Designing an antibody against an acidic loop surface

How do you grip a surface that mixes negative charge with oily side chains? Covering a carboxylate strips away its water, so the binder must offer a polar partner in return, while still fitting the leucines, prolines and aromatic rings next door. That is the problem posed by this largely loop-built site on a DUF1871 domain-containing protein from Bacillota.

The target: MLHILVKKIIDEWDPLDLFPYAPEDEYEEEIKKIEEYIRNASLDKDTLAKEIYTMFRRRFGSDIFTESLESCITIANKILDTSHDN

The starting antibody Fv: VH: QVQLVQSGAEVKKPGASVKVSCRASGYTSTDQYISWVRQAPGQGLEWMGWIDLNSGETDYSQKLQGRVTMTTDTSTNTVYMELRTLQSDDTAVYYCARSYFRSYRNRGGVVIGVWGQGTTVTVSS VL: DVVMTQSPLSLPVTLGQPASISCRSSQSLLHSNGKTYLNWFQQGPGQSPRRLIYKASKRLSGVPDRFSGSGSGTDFTLKISRVEAEDVGVYYCMQNLQYPPTFGGGTKVEIK

Structure prediction before any mutation:
Amino acid sequence: MLHILVKKIIDEWDPLDLFPYAPEDEYEEEIKKIEEYIRNASLDKDTLAKEIYTMFRRRFGSDIFTESLESCITIANKILDTSHDN
Amino acid sequence: QVQLVQSGAEVKKPGASVKVSCRASGYTSTDQYISWVRQAPGQGLEWMGWIDLNSGETDYSQKLQGRVTMTTDTSTNTVYMELRTLQSDDTAVYYCARSYFRSYRNRGGVVIGVWGQGTTVTVSS
Amino acid sequence: DVVMTQSPLSLPVTLGQPASISCRSSQSLLHSNGKTYLNWFQQGPGQSPRRLIYKASKRLSGVPDRFSGSGSGTDFTLKISRVEAEDVGVYYCMQNLQYPPTFGGGTKVEIK
């Protein structure tokens, strides 16, 4: 349930601009880390946003992953708001 | 910071070959693709192809098939682009650029990141 | 290949005034997922290109908000709301929906 929800949000975001041709599991590693964070930590939007920002920059580099921390805050809010509704 | 540093300017005669190097340094991801793009004087940008830095797999623009070869040296994080049978209309600045894409079989969309400083190649008699 | 056509080729602008650059593609850049795969690059004098805009309208981090992208389908516009001296250079559109990626011919923005 949480996996499907997080996957939908991250794939729709598509921060690397890969969608029409990327495999369905392109962001699977990041999605699993986000789920693990939500299960194991206090649900703080700013901390989740920073974690998203850091993990994408570490894996892809700042020249390829160019989304701002503010964009990551928007995504974190979306994930946390939707997870509470379910 | 990721940087791409290219070899210096070249002057060649028609019929010769040129080999341009592009060395990646700084923090990089494990998925490393390098695209090559050239810019003739007063003209726009022309995409030439890409190489996977780790595997050495390549794909070239149809226009340049048979004249271009890209290779890699993973021990130095360096790629090479060789263009053969040079003509005057090959005079251009040649750029390498960090790239990412995943749809390898379909040659999908290409995201372009940091660019090298460019290498001027002049082909004249 | 997708042909990208830019106009004008040269755009002299007075400092502080707006600038508008057009780009047209030979095919729609709108994918069925609702996203548009059009980029804008800026190349300052003697410099390498850098990306300004992706997905037609999204600014990269650190790009001033005086830059805005718009358009859909085959017709796209880059606007600079108030041109500053550092905005001089050549601007390129690029599509990344269809392989190979292709660039427009460029628009040179200069101060008159």
């Amino acid at each position: 349930m949480l996996h499907i929800l997080v996957k939908k949000i991250i794939d729709e975001w598509d921060p690397l601009d890969l969608f029409p041709y990327a495999p369905e599991d392109e962001y699977e590693e990041e999605i699993k880390k986000i789920e693990e964070y939500i299960r194991n930590a206090s649900l703080d939007k700013d901390t989740l946003a920073k974690e998203i920002y850091t993990m994408f920059r570490r894996r892809f580099g700042s020249d390829i992953f160019t989304e701002s921390l503010e964009s990551c805050i928007t995504i974190a809010n979306k994930i946390l708001d939707t997870s509470h509704d379910n | 910071q990721v940087q791409l540093v290219q070899s210096g300017a070249e002057v060649k005669k028609p019929g010769a070959s040129v080999k341009v190097s592009c060395r990646a340094s700084g923090y990089t991801s494990t998925d490393q693709y390098i695209s090559w793009v050239r810019q003739a004087p007063g003209q726009g940008l022309e995409w030439m192809g890409w190489i996977d830095l780790n595997s050495g797999e390549t794909d070239y623009s149809q226009k340049l098939q048979g004249r271009v070869t890209m290779t890699t040296d993973t021990s130095t994080n360096t790629v090479y682009m060789e263009l053969r049978t040079l003509q005057s209309d090959d005079t251009a600045v040649y750029y390498c650029a960090r790239s990412y894409f995943r749809s390898y079989r379909n040659r999908g969309g290409v995201v372009i990141g940091v660019w090298g400083q460019g290498t001027t190649v002049t082909v004249s008699s | 290949d997708v042909v990208m056509t830019q106009s004008p080729l040269s755009l002299p602008v007075t400092l502080g005034q707006p600038a508008s650059i057009s780009c047209r593609s030979s095919q729609s850049l709108l994918h069925s997922n609702g996203k548009t795969y059009l980029n804008w690059f800026q190349q300052g004098p003697g410099q390498s290109p850098r990306r300004l805009i992706y997905k037609a309208s999204k600014r990269l981090s650190g790009v001033p908000d005086r830059f805005s992208g718009s358009g859909s389908g085959t017709d796209f516009t880059l606007k600079i709301s108030r041109v500053e001296a550092e905005d001089v250079g050549v601007y390129y559109c690029m599509q990344n929906l269809q392989y190979p990626p292709t660039f427009g011919g460029g628009t040179k923005v200069e101060i008159k």

Numbering runs sequentially along each chain, without an antibody scheme. Every structure and verdict here comes from prediction, and no affinity is measured.

At the start, heavy-chain R98 and R102 pair with target D63 and E26, and heavy-chain Y100 rests on target L16, L18, F60 and I64. The light chain meets target D17, P20 and their neighbors. Each mutant is made from, and judged against, the incumbent, our best design so far.

1. We begin with heavy-chain N106→D and light-chain L97→A, and the mutant underperforms in silico. In CDR-L3, L97 lies against target P20, its backbone bonded to Y21; in CDR-H3, N106 only grazes that tyrosine. The mutant cannot be placed reliably. Lost packing or extra acid near an acidic surface could be responsible.

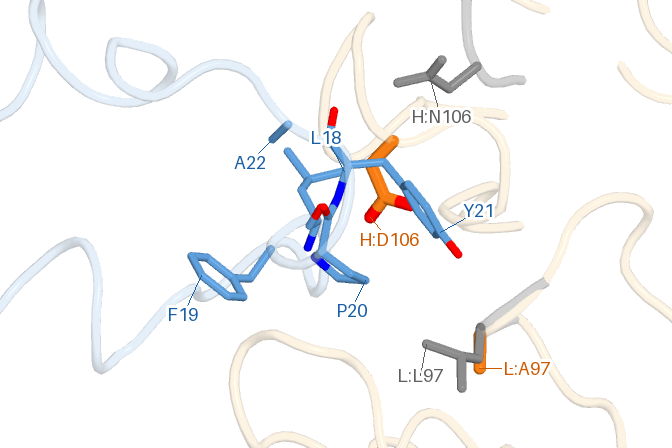
Light-chain L97→A and heavy-chain N106→D, laid onto the earlier pose near target P20 and Y21, with old side chains gray, new ones orange and target residues blue. These views use one predicted model apiece and draw its polar contacts as dashes; the text counts only contacts that most of the models share.

2. Heavy-chain S103→P with light-chain N33→S, Y37→F and Q98→N leaves the score about level. Position 37, in CDR-L1, trades packing on target D17 and P20 for packing on Y21, so its hydroxyl seems dispensable here. The other positions lose only marginal contacts.

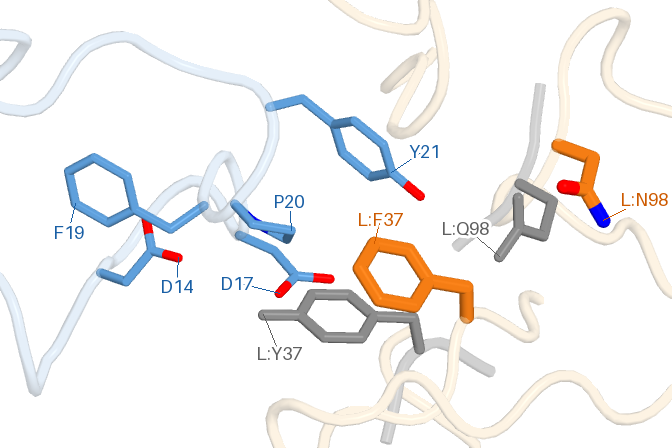
Light-chain Y37→F and Q98→N near target D17, P20 and Y21.

3. Take heavy-chain R102→T, G109→N and V111→M with light-chain K55→R: the calculation has no real preference. In CDR-H3, threonine keeps contact with target A22 but gives up P23 and the E26 salt bridge. Meanwhile N109 bonds to the backbone of target D17, M111 packs on L16 and D17, and light-chain R55 adds a salt bridge to D17. These gains may offset the loss.

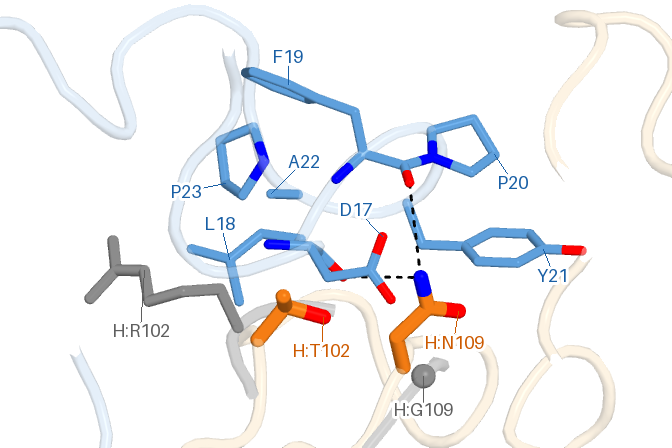
Heavy-chain R102→T and G109→N near target D17, A22 and P23.

4. With heavy-chain R98→L and R102→T, the mutant is less likely to bind, by the model. No dependable pose emerges. Leucine can replace neither R98's salt bridge to target D63 nor its hydrogen bond to the F60 backbone. Since T102 was just tolerated, suspicion falls on L98, though nothing here compensates for the threonine.

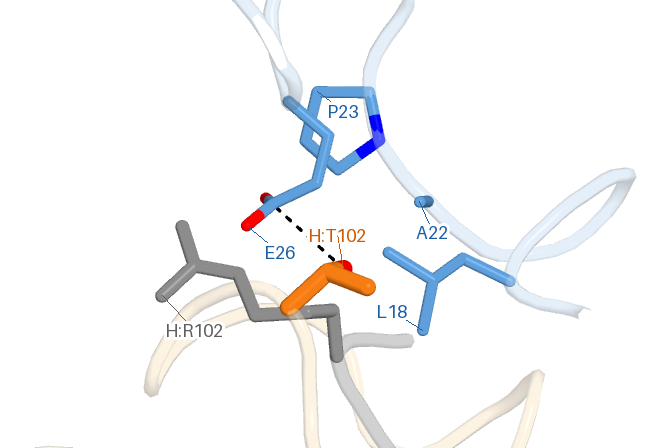
Heavy-chain R102→T near target A22, P23 and E26.

5. Heavy-chain V111→M plus light-chain S61→Q comes out about even in silico. The longer methionine turns glancing CDR-H3 contacts into packing on target L16 and I64, while the CDR-L2 glutamine merely skims the region around T66. More contact need not mean a better prediction.

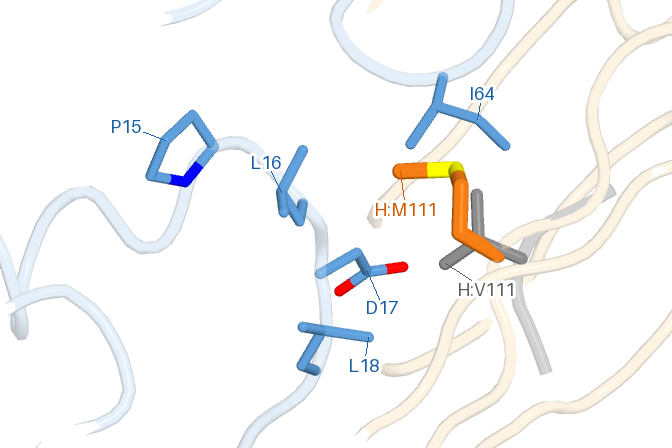
Heavy-chain V111→M near target L16 and I64.

6. Next come heavy-chain Y27→R and G113→R with light-chain N33→M and Y54→M, a combination disfavored by the calculation. The pose becomes uncertain. G113 sits beside target D63 and I64, where arginine may not fit, and methionine cannot make framework Y54's hydrogen bond to target E67. We cannot single out a cause.

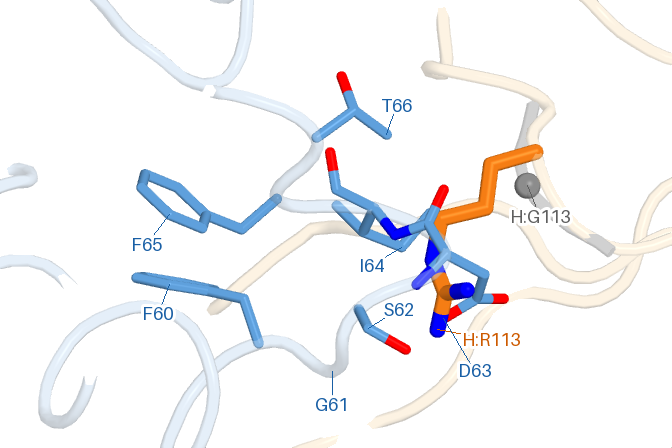
Heavy-chain G113→R, laid onto the earlier pose near target D63 and I64.

7. Heavy-chain G109→S with light-chain N96→R is expected to be a stronger binder. In CDR-L3, asparagine offers target D17 a hydrogen bond; arginine packs against it, forms a salt bridge and bonds to the backbones of D17 and F19. A long, charged donor plausibly suits this acidic loop. S109 also bonds to the target L18 backbone, so either edit may contribute. Both pass into the new incumbent.

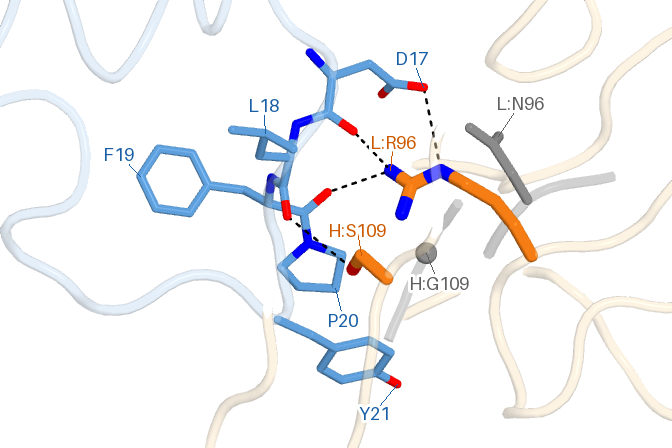
Light-chain N96→R and heavy-chain G109→S near target D17, L18 and F19.

8. Heavy-chain Y100→M and Y104→Q, both in CDR-H3, make little difference to the score. Methionine covers target L18, F60 and I64 as tyrosine does, suggesting that hydrophobic bulk is enough there. Glutamine loses Y104's packing and backbone hydrogen bond with target Y21, at no evident net cost.

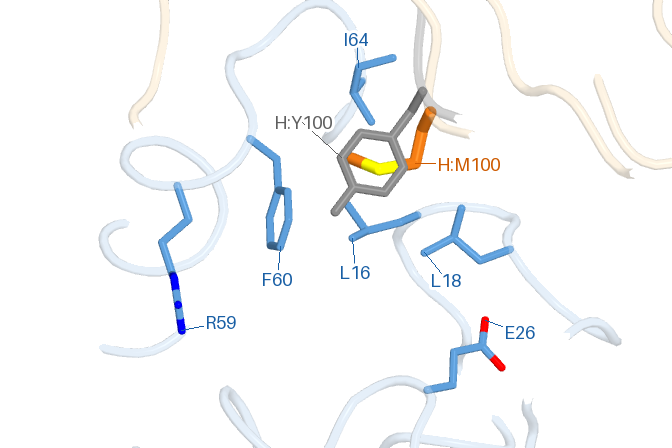
Heavy-chain Y100→M near target L18, F60 and I64.

9. After heavy-chain R107→D and light-chain N33→I, the mutant is about as likely to bind, by the model. CDR-H3 position 107 packs on target Y21 with either charge, and I33 only brushes F19 and P20. Charge apparently matters little at 107, which has no salt bridge to lose.

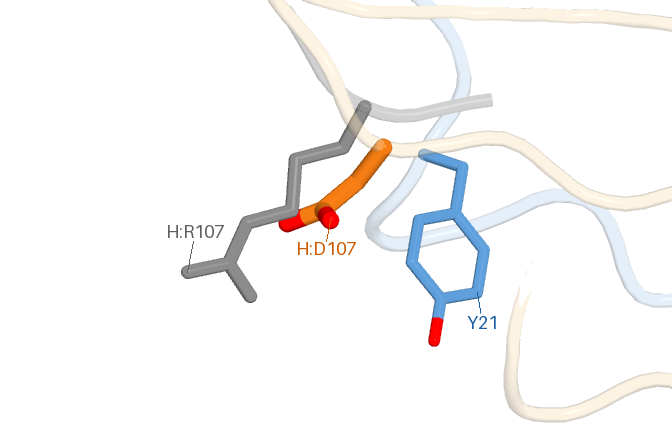
Heavy-chain R107→D beside target Y21.

10. The heavy-chain edits D52→N, E57→K, S99→V and Y104→Q roughly tie with the incumbent in silico. The CDR-H2 positions, 52 and 57, make no lasting contact before or after, and 99 still just grazes target I64. Q104 again lets go of target Y21. Making the binder more positive away from the interface brings no apparent benefit.

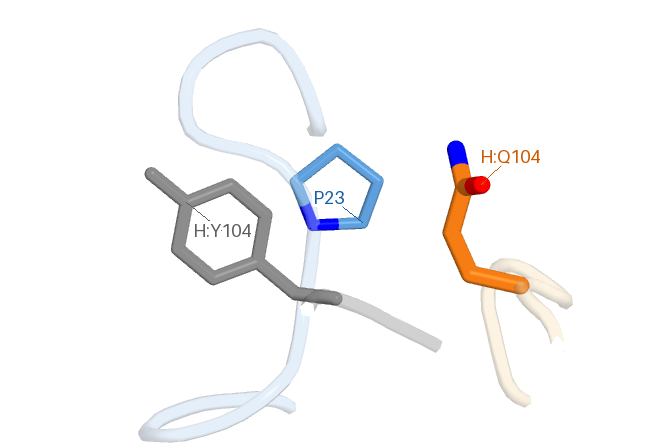
Heavy-chain Y104→Q near target P23, with the old binder laid onto the new pose.

11. Now heavy-chain Y27→I, S103→F and S109→G join light-chain Y54→W, and the mutant is far superior by the score. Framework position 54 exchanges its hydrogen bond to target E67 for broader packing across P15, D17 and E67. I27 drops a bond to the target R59 backbone, G109 drops the one to L18, and F103 barely reaches Y21. The larger tryptophan ring is a plausible explanation, but it is not tested alone. This becomes the incumbent, and the return to glycine suggests that light-chain R96 drove the earlier gain.

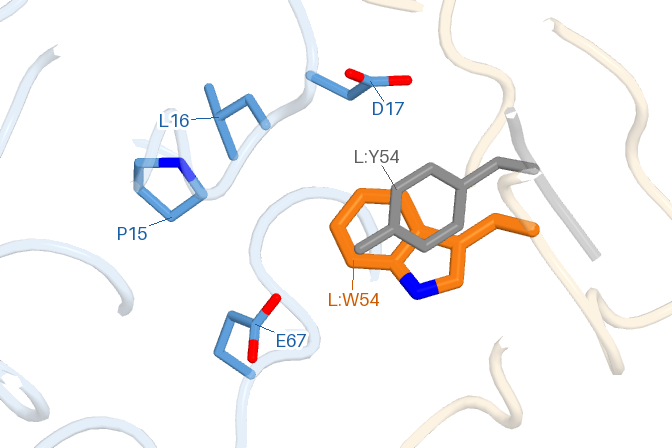
Light-chain Y54→W against target P15, D17 and E67.

12. Heavy-chain R98→Y with V114→F is expected to be a much weaker binder. Tyrosine packs on target I64 but abandons the D63 salt bridge and the F60 backbone bond. F114, also in CDR-H3, still touches target D63 but loses valine's backbone hydrogen bond to it. The pose shifts, suggesting that these polar links help position the loop.

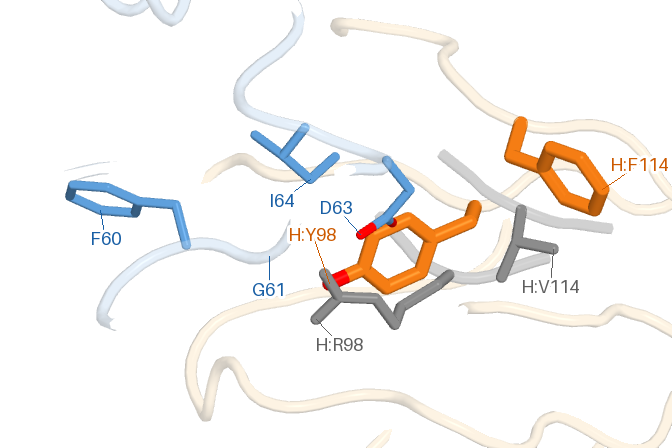
Heavy-chain R98→Y and V114→F near target F60, D63 and I64.

13. The calculation strongly disfavors heavy-chain T28→E, R102→M, Y104→K and R107→I. M102 packs on target L18, Y21 and A22 but cannot pair with E26, and K104 loses tyrosine's hold on Y21, A22 and P23. New contacts, from E28 to the target S62 backbone and from I107 to Y21, evidently fall short. Changing 102 and 104 together may loosen this whole edge.

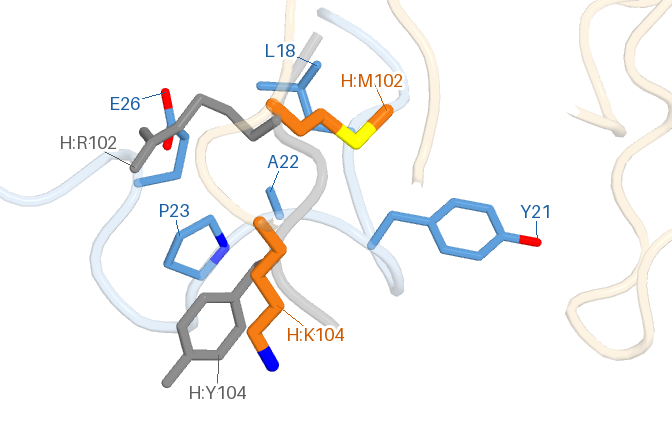
Heavy-chain R102→M and Y104→K near target Y21, A22, P23 and E26.

14. Heavy-chain Y104→R and N106→S with light-chain L60→I and R96→K underperforms by a wide margin in silico. K96 preserves arginine's contacts with target D17, while S106 and I60 stay on target Y21 and T66. R104, however, disengages, and light-chain K35 loses its salt bridges to target D14 and D17. Glutamine at 104 was tolerated on the previous incumbent, so losing the ring is an incomplete explanation.

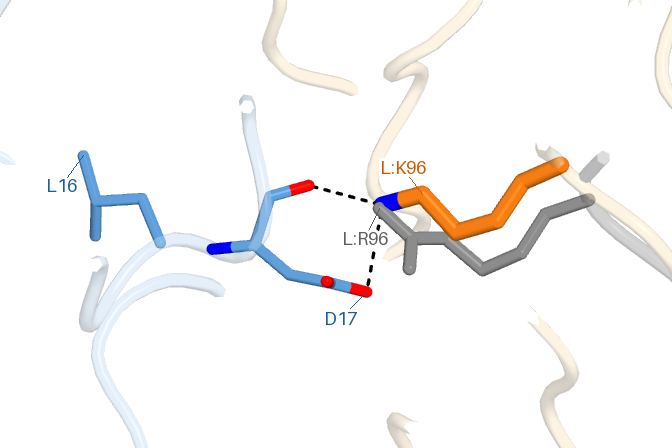
Light-chain R96→K near target L16 and D17.

15. Given heavy-chain R98→N and F101→V, the mutant is far inferior by the score. Asparagine still hydrogen-bonds to target D63, but the salt bridge and F60 backbone bond disappear, as does heavy-chain V114's bond to D63. F101 loses only a faint contact with target L18. Position 98 seems to need arginine's reach and charge.

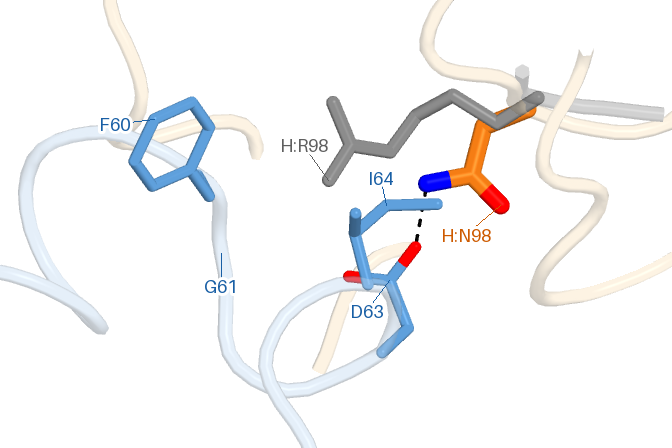
Heavy-chain R98→N near target F60 and D63.

16. Heavy-chain T28→L and R102→M with light-chain Y37→I and R96→Y is much less likely to bind, by the model. No trustworthy pose remains. The edits remove the cations paired with target E26 and D17, plus the ring that packs on Y21 and bonds to the F19 backbone. These losses probably accumulate.

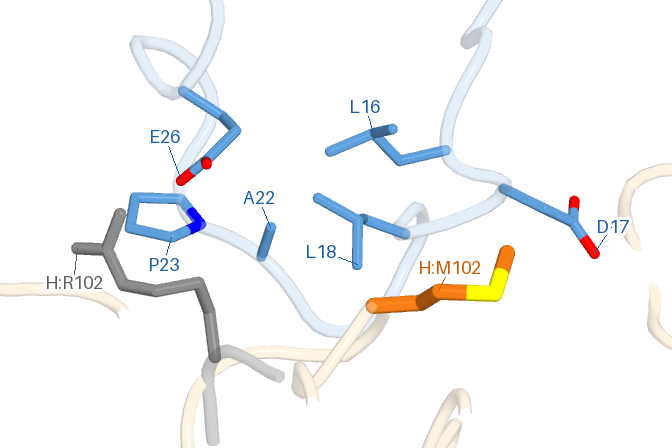
Heavy-chain R102→M, laid onto the earlier pose near target A22, P23 and E26.

17. Heavy-chain S99→R with R102→K is heavily disfavored by the calculation. Lysine keeps the charge, yet hardly reaches target P23 and E26, and the salt bridge goes. R99 finds no stable partner where serine grazed target I64. Neighboring heavy-chain Y100, Y104 and N106 lose contacts too, so either edit may be disturbing CDR-H3.

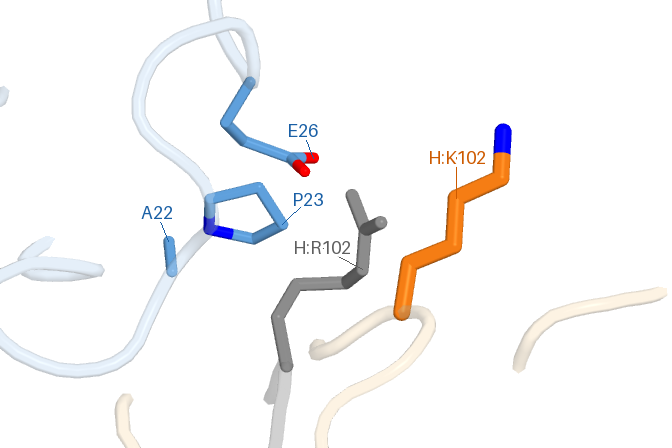
Heavy-chain R102→K near target A22, P23 and E26.

The best design overall is mutant 11, carrying heavy-chain Y27→I and S103→F with light-chain Y54→W and N96→R. It is expected to be a much stronger binder than the start, and its interface is predicted with confidence.

Its sequence: VH: QVQLVQSGAEVKKPGASVKVSCRASGITSTDQYISWVRQAPGQGLEWMGWIDLNSGETDYSQKLQGRVTMTTDTSTNTVYMELRTLQSDDTAVYYCARSYFRFYRNRGGVVIGVWGQGTTVTVSS VL: DVVMTQSPLSLPVTLGQPASISCRSSQSLLHSNGKTYLNWFQQGPGQSPRRLIWKASKRLSGVPDRFSGSGSGTDFTLKISRVEAEDVGVYYCMQRLQYPPTFGGGTKVEIK

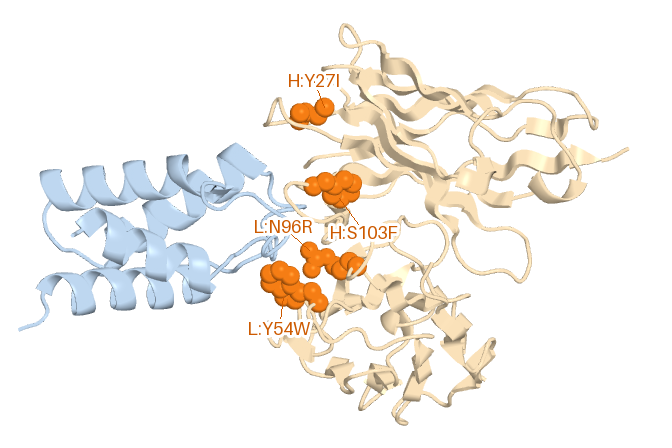
The final complex, with the target pale blue, the binder pale orange and side chains that differ from the start as orange spheres.

So what does this target want? The predictions favor cations placed directly at its carboxylates: arginine at heavy-chain 98 for target D63, at light-chain 96 for D17, and at heavy-chain 102 for E26, though threonine passes there in one combination. Light-chain K35 adds salt bridges to target D14 and D17.

Between those charges, they favor hydrophobic cover: tyrosine or methionine at heavy-chain 100 over target L18, F60 and I64, a broad ring at light-chain 54 over P15, and an aromatic at light-chain 37 beside Y21. Backbone hydrogen bonds from heavy-chain Y104 and light-chain L97 to target Y21, and from heavy-chain V114 to D63, complete the modelled fit.

The combinations to avoid, by these predictions, replace heavy-chain R98, exchange salt bridges for hydrophobic side chains, or put cations at heavy-chain 99, 104 or 113. Those warnings come from grouped edits, but they suggest that positive charge helps only where it fits and reaches a partner.